A nanobody against a sulfonate transporter ATP-binding protein

The starting design is a nanobody that lays its CDR3 loop and neighboring framework across a largely hydrophobic patch of its target, a sulfonate ABC transporter ATP-binding protein from Bacillaceae. All structures and outcomes here come from computer prediction, and none from experiment.

Target sequence: MPSQIIMRNIDMIFTSDRKQTHVLDDIDLTINKGEIYCLLGPSGCGKSTILKLLAGFESPTRGKVTVNQEIVKSIGPDRAVVFQTPNLFPWLTVFENVVFGLRMKKSSPDELKEKSSKFIEAVGLKGFEKHYPHELSGGMQQRAAIARALVNDPTVLLMDEPFAALDAQTRSLMQELVMDVWEQFHTTILFITHDIDEAIFIGDRIGVMSRNPGLIKKEYAIELPRPRTIDVITTFEFLDYKSAILKQIQEEVKTSH

Starting nanobody: QVQLVESGGGLVQPGGSLRLSCAASGFTISSFHMTWVRQAPGKGPEWIADIWEGDPSFRDDSTKGRFTISRDNAKNTLYLQMTSLKPEDTALYYCTAIDFVSGGFLYYVRYRGPGTQVTVSS

Predicted starting complex, target first:
């Protein structure tokens, strides 16, 4: 499988109040085309910093970040981001939120309608196109945010704890949505989460990070067959992954003291 | 001292006209996607019009043809000219500056004004 995302020898140092903080230390990360890669780690380990570097919000202090062999220098439409907060414009409908970026690129009305219909339907919001964000549940708002991210046909989808604010039942439905969407489009995904079960359920590979400084300490290949259903969570294979990852995370909390 | 301040609202009879202004200080409006939004009592906010790269856009509804959006870069001011006003146009009107990276899809409200009240009543 060809490598699509490459981070090589990444250091990230922030300066604030005359103090330097070494957030990321010599990060190497490779994500293959069509792969779902999950990052796990304790709060403050630099998971969101890795996402920001891939999205182009920040530049690394040292090293380089490439997507399809092109250095990431700035924000671009080929790397779409979904945040924990959906951040829909409250004065725009679902349709208007989803197509906002296409409208700014002066896409034709026919293209707006065609692409919005495709992705609104893919995220299960058919019939809600004229609804405003306040008329939607939190899960429905996140579905709209995912459609908005996909409408530009991104090379890579970057998801930053996208379901952390949702209740358990809604979260489960959204995890199934991500896998259904991935089955349709096979978009390369970086998925940031603190939930071990979520990472094993969704991911092809899991990177476990430490903090002070942020490092990728260990990677796990998840060989559970796809498609995965909720029943997989109680299998021996799933629980074996969970036990190993939990042990690794507990070790990182102790040593980061 | 970065802000947007709206003015020009007030009480007007049906069929009347108003010109709303949105004056910016501390930043240049020509660098942003500028938007007029209104919020009627007890309702959610509603997009009216925006202007980006000199091209106005309107929601295709009852305000199209009655309202005109423009900007004056020398005065750093956005305008909404409203004509043929109806009671349904009664709302708090405010402007926003949306930050936009060309070629990107990340859009967010950088600045928002407190609004100016428009009341259409006999």
């Amino acid at each position: 499988m060809p490598s699509q995302i490459i981070m090589r020898n990444i250091d990230m140092i922030f300066t604030s109040d005359r103090k330097q903080t070494h957030v990321l230390d010599d990060i190497d990360l490779t994500i293959n085309k069509g792969e779902i890669y999950c990052l796990l780690g304790p709060s403050g380990c630099g998971k969101s910093t890795i996402l920001k570097l891939l999205a182009g919000f920040e530049s690394p202090t040292r090293g380089k970040v490439t997507v399809n062999q092109e250095i990431v220098k700035s924000i671009g439409p080929d790397r779409a981001v979904v945040f924990q907060t959906p951040n829909l414009f409250p004065w725009l409908t679902v349709f208007e939120n989803v197509v906002f970026g296409l409208r700014m690129k002066k896409s034709s009305p026919d293209e707006l309608k065609e692409k919005s219909s495709k992705f609104i339907e893919a995220v299960g919001l058919k019939g809600f196109e004229k609804h405003y964000p306040h008329e939607l549940s939190g899960g429905m708002q996140q579905r709209a945010a995912i459609a908005r991210a996909l409408v530009n046909d991104p090379t890579v989808l970057l998801m930053d704890e996208p379901f952390a604010a949702l209740d358990a039942q809604t979260r489960s439905l959204m995890q199934e949505l991500v896998m259904d969407v991935w089955e349709q489009f096979h978009t390369t995904i970086l998925f940031i989460t603190h939930d071990i079960d979520e990472a094993i359920f969704i991911g092809d590979r899991i990177g476990v990070m430490s903090r002070n400084p942020g490092l990728i300490k260990k990677e796990y290949a998840i060989e559970l067959p796809r498609p995965r259903t909720i029943d997989v969570i109680t299998t021996f294979e799933f629980l074996d992954y969970k036990s190993a990852i939990l042990k690794q995370i507990q070790e990182e909390v102790k040593t980061s003291h | 001292q970065v802000q947007l301040v709206e003015s020009g609202g007030g009480l007007v009879q049906p069929g009347g006209s108003l010109r709303l202004s949105c004056a910016a200080s501390g930043f240049t409006i020509s660098s942003f996607h500028m938007t007029w939004v209104r919020q009627a009592p007890g309702k959610g906010p509603e997009w009216i019009a925006d202007i980006w790269e000199g091209d106005p856009s309107f929601r295709d509804d009852s305000t199209k043809g009655r309202f005109t959006i423009s900007r004056d870069n020398a005065k750093n001011t956005l305008y909404l000219q409203m004509t043929s006003l109806k009671p349904e146009d009664t709302a708090l009107y405010y402007c926003t500056a949306i930050d936009f990276v060309s070629g990107g899809f990340l859009y967010y409200v950088r600045y928002r004004g407190p609004g100016t009240q428009v009341t259409v009543s006999s």

Numbering is sequential along each chain and follows no antibody scheme. Binder V37, P45, W47, T96 and V109 surround target W91, while binder I98 and Y107 rest against target F89 and F100. In CDR2, D50, D55 and R59 form salt bridges with target R103, K106 and E96, respectively. Every edit is in the binder, and each mutant is compared with the parent sequence, the best design up to that point.

G103->T replaces a CDR3 glycine that grazes target P77. The ranking is essentially unchanged, and the parent sequence stays. Threonine brushes target P77, G101 and N152, while binder F105 loses contact with target P77 and A80. There seems to be room for a side chain here, but little for it to grip.

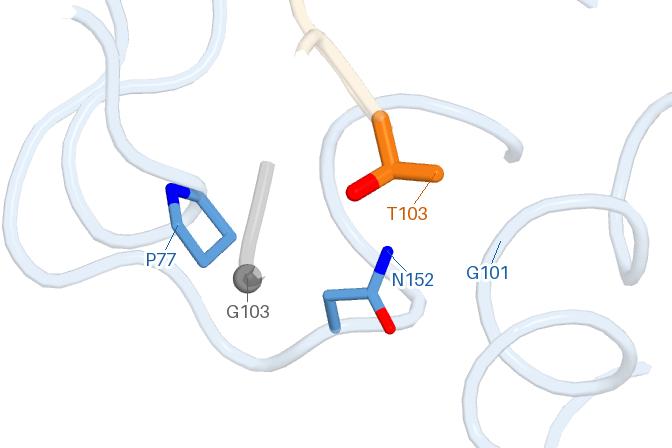
G103->T near target P77, G101 and N152, with the old binder overlaid on the new pose, the old residue gray, the new orange and the target blue. Only one of the repeated predictions is pictured each time, with dashes for its possible hydrogen bonds; the description keeps to bonds found in a majority of the models.

R59->Y and L106->W come together. In CDR2, R59 pairs with target E96 and hydrogen-bonds to target Y132 and the W91 backbone; in CDR3, L106 rests on target F57. The mutant ranks far lower and is dropped. No reliable pose emerges, so lost charge and added bulk both remain possible causes.

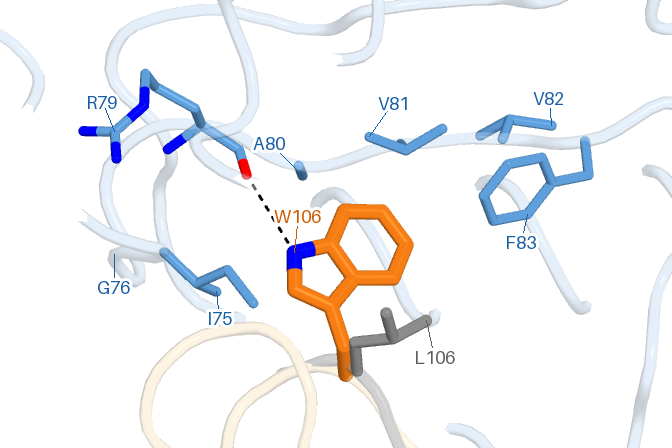
L106->W with target I75, V81 and F83.

G103->A puts a methyl group on the glycine beside target P77. The result is neutral, and glycine is retained. Alanine makes the same glancing contacts as threonine, again suggesting that a small side chain is tolerated without contributing much.

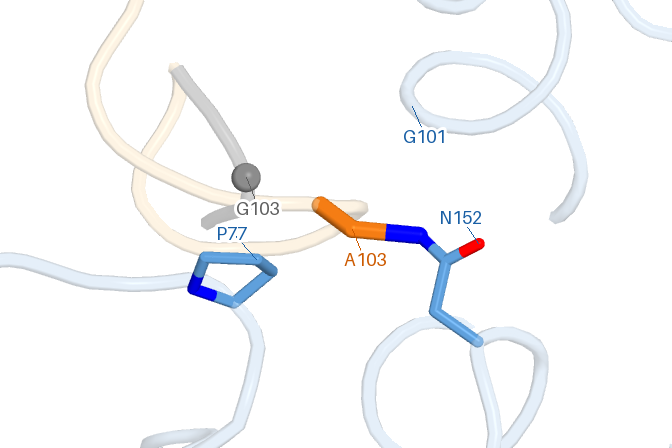
G103->A near target P77, G101 and N152, with the old binder overlaid on the new pose.

F105->N removes a CDR3 ring lying across target G76, P77, R79 and A80. It brings a predicted gain and enters the parent sequence. Asparagine fits against target A80 and A149 and hydrogen-bonds to the backbone of V81, in a target strand. Binder L106 also reaches V81, and binder Y107 trades contact with target M104 for a hydrogen bond to the target G101 backbone. A compact amide probably suits this site because it can satisfy backbone groups that a phenyl ring can only cover.

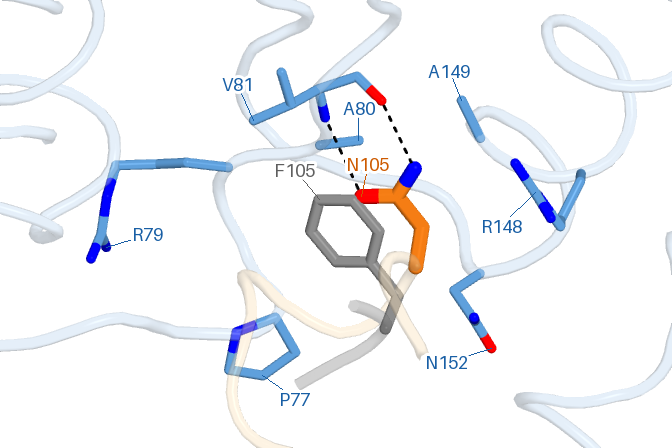
F105->N among target A80, V81, A149 and N152.

The next mutant combines E53->W, G103->L and G104->Y. E53 in CDR2 forms a salt bridge with target K106, and the two glycines between them skim target I75, G76, P77, G101 and N152. The predicted loss is large, and the edits are discarded. With no dependable pose, the cause is uncertain, though bulky replacements for adjacent glycines could crowd or distort the loop.

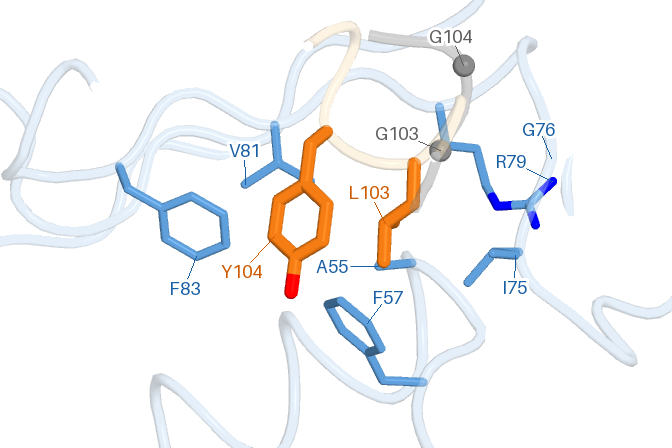
G103->L and G104->Y with target F57, I75, G76 and V81.

R59->H changes only the arginine that links target E96, Y132 and the W91 backbone. This mutant ranks lower, so arginine stays. Histidine hydrogen-bonds to E96 and Y132 but lacks the salt bridge and the backbone bond, probably because it is shorter and mostly uncharged.

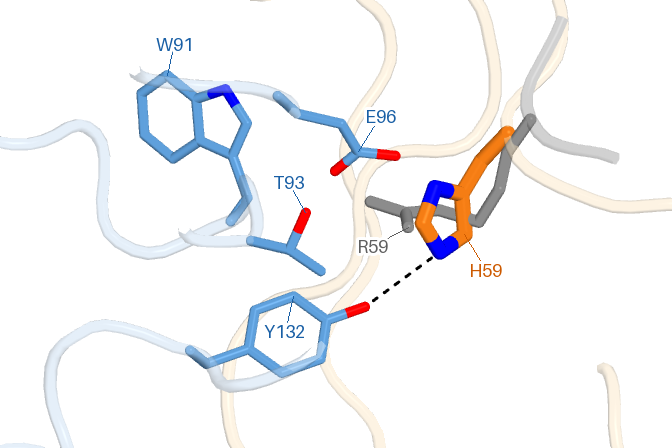
R59->H beside target W91, E96 and Y132.

E53->D shortens the acid paired with target K106, while N105->F replaces the amide at target A80, V81 and A149. A predicted loss leaves the parent sequence as it is. Aspartate finds no stable partner, phenylalanine lies against target I75, G76, R79 and V81 without the hydrogen bond, and binder Y107 lets go of target G101. Either edit could be responsible.

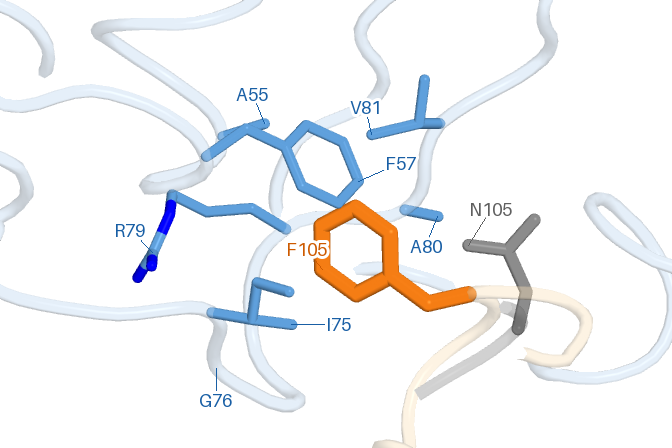
N105->F with target I75, G76, R79 and V81.

H33->V, F58->Y and S102->G alter all three CDRs. H33 touches target F100 and M104, F58 has no steady partner, and S102 touches target I75. The mutant ranks higher and becomes the parent sequence. Valine keeps the M104 contact, while Y58 and G102 make no lasting ones. Binder N105 shifts from target A80, V81 and A149 to hydrogen-bond with target N152 and the P77 backbone. A small nonpolar residue may suit the methionine, but no single edit can be credited.

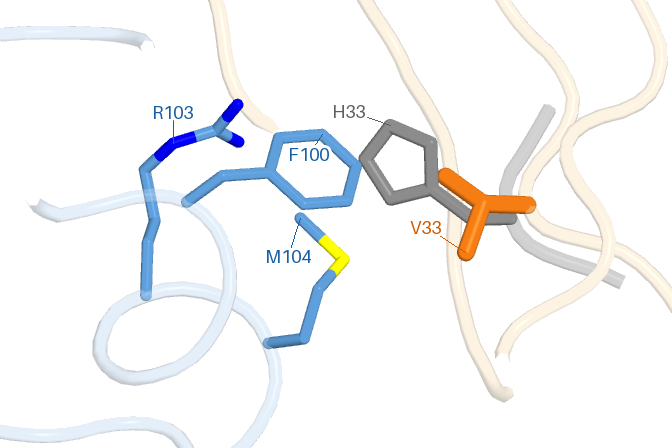
H33->V near target F100, R103 and M104.

I98->M changes a CDR3 residue set against target F89 and F100. It produces a large predicted loss and is not kept. Methionine touches both rings and adds target W91, but binder N105 loses its bond to target N152, and binder Y107 leaves target G101. The branched, stiffer isoleucine may brace the loop better, although the contacts hardly explain so large an effect.

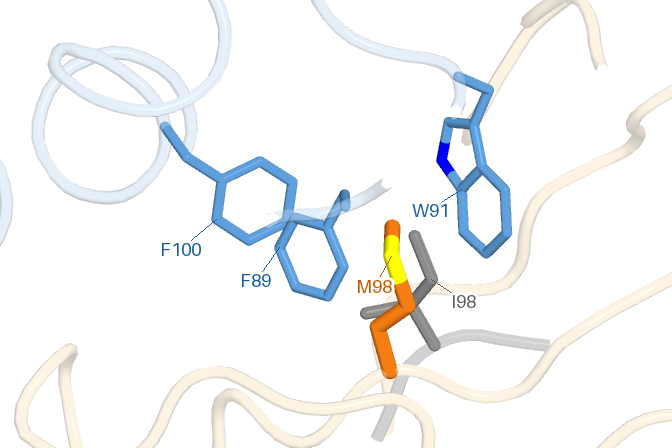
I98->M among target F89, W91 and F100.

Y107->N and Y108->K replace adjacent CDR3 rings, the first lying on target F89, F100 and G101, the second just brushing F89. The mutant ranks about level with the parent sequence, which is retained. Asparagine still meets target F89 and F100, and lysine grazes F89. Neither tyrosine appears essential in this combination.

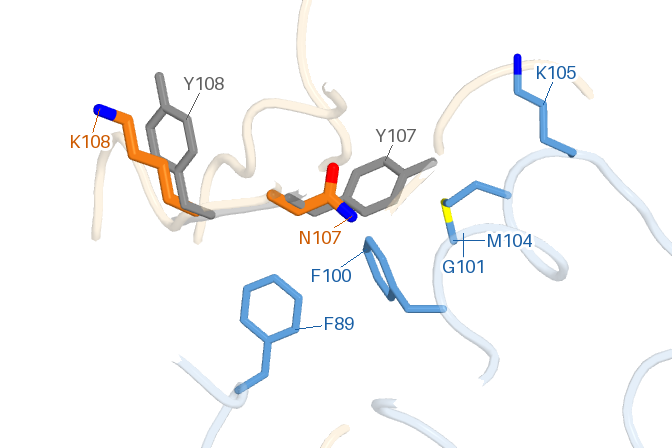
Y107->N and Y108->K with target F89, F100 and G101.

V33->P edits the CDR1 valine resting on target M104. The ranking falls steeply, and valine remains. Proline still touches M104, but binder T96 parts from target W91, and binder D55 loses its salt bridge to target K106. Proline restricts the backbone and lacks an amide hydrogen, so it may disturb the fold that presents these residues.

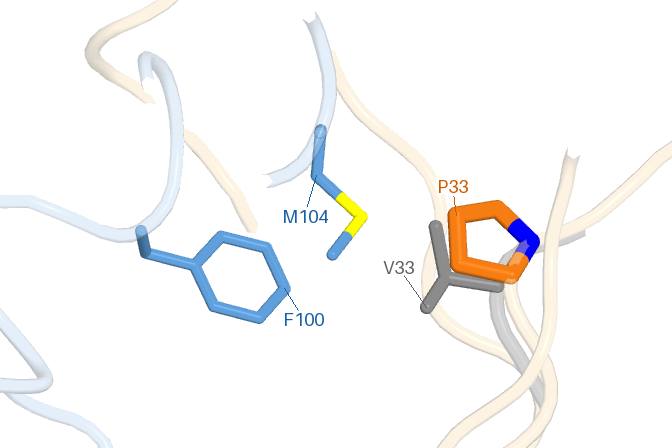
V33->P beside target F100 and M104.

D99->E and V101->I each add a carbon in CDR3, where D99 has no stable target contact and V101 leans on target I75. The pair gives a predicted gain and is carried forward. E99 still has no partner and I101 stays on I75, but the backbones of binder G103 and G104 now hydrogen-bond to target K105 and N152, respectively. Binder S57 meets target R103, while binder D55 releases target K106. The two edits may together settle the loop into a better fit.

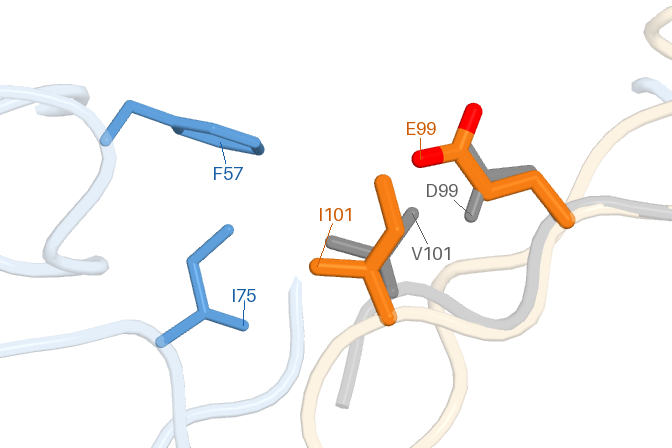
V101->I and D99->E with target F57 and I75.

N105->F is now made alone, in a parent sequence whose asparagine touches target A80 and A149 and bonds to the target V81 backbone. The mutant ranks lower and is set aside. The ring spreads over target G76, P77, R79 and A80, while binder G104 loses its bond to target N152 and binder L106 leaves V81. This supports the inference that a small polar group fits here better than a ring.

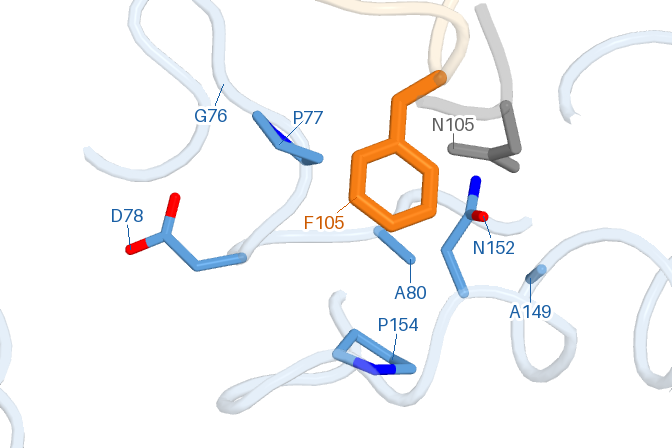
N105->F among target G76, P77, A80 and N152.

V33->Q, G102->S and Y107->F are combined. V33 touches target M104, G102 skims target I75, G76 and P77, and Y107 meets target F89, F100 and R148. A large predicted loss follows, and none is kept. Glutamine touches target F100 and M104, serine has no steady partner, and phenylalanine preserves the tyrosine's contacts. The backbone bonds from binder G103 and G104 disappear, perhaps because they depend on the flexibility of G102, though that edit is not isolated.

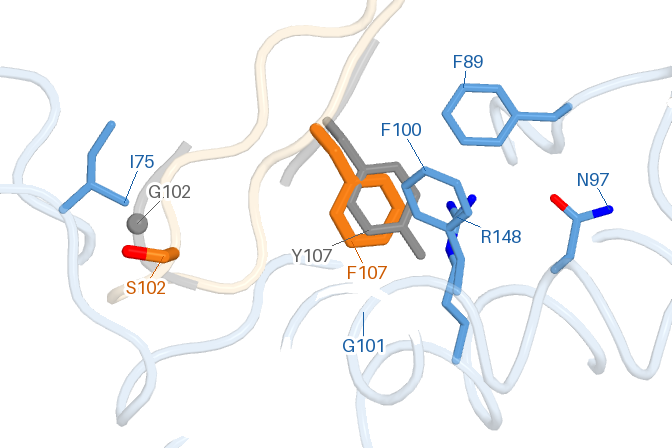
Y107->F and G102->S with target I75, F89, F100 and R148.

Another mutant carries D50->T, F100->Y and N105->I. Binder D50 pairs with target R103, binder F100 covers target G101 and M104, and N105 engages target A80, V81 and A149. It ranks far below the parent sequence and is dropped. No trustworthy pose is available, but removing both a salt bridge and a hydrogen-bonding amide is a plausible cause.

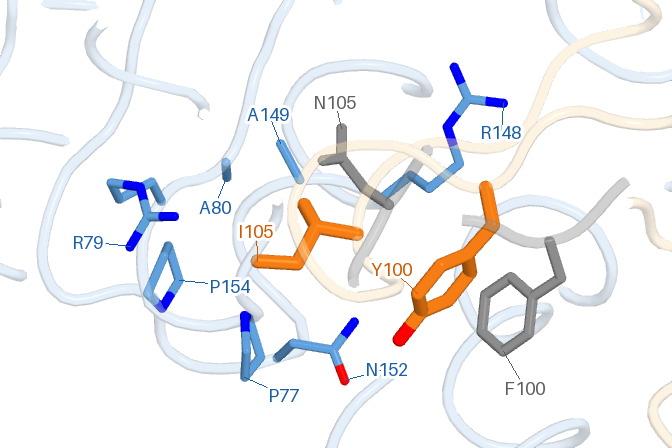
N105->I and F100->Y with target P77, A80, A149 and N152.

The best design overall carries H33->V, F58->Y, D99->E, V101->I, S102->G and F105->N. It ranks far higher than the start, and its interface is predicted with confidence.

Final nanobody: QVQLVESGGGLVQPGGSLRLSCAASGFTISSFVMTWVRQAPGKGPEWIADIWEGDPSYRDDSTKGRFTISRDNAKNTLYLQMTSLKPEDTALYYCTAIEFIGGGNLYYVRYRGPGTQVTVSS

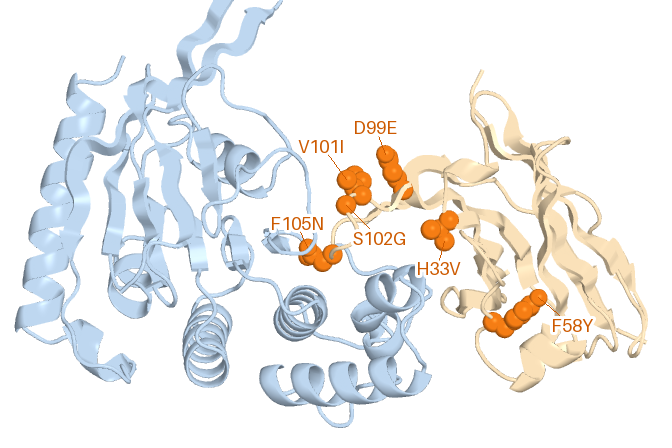
The whole final complex, with the target pale blue, the binder pale orange and side chains that differ from the start as orange spheres.

Against this target, the predictions favor a hydrophobic center with well-placed polar groups around it. Binder V37, P45, W47, T96 and V109 enclose target W91, and isoleucine at binder position 98 fits target F89 and F100. Nonpolar side chains at binder positions 33, 52 and 100 cover target M104, and those at 101 and 106 meet target I75. At the edges, the favored design has arginine at 59 facing target E96, aspartate at 50 facing target R103, asparagine at 105 beside the target V81 backbone, and glycines at 102 to 104 that bring the loop's own backbone close. Position 107 appears more forgiving.

The predictions disfavor proline at 33, histidine at 59, methionine at 98 and phenylalanine at 105. Very bulky side chains at 103, 104 and 106 also look risky, though that evidence comes only from combined edits.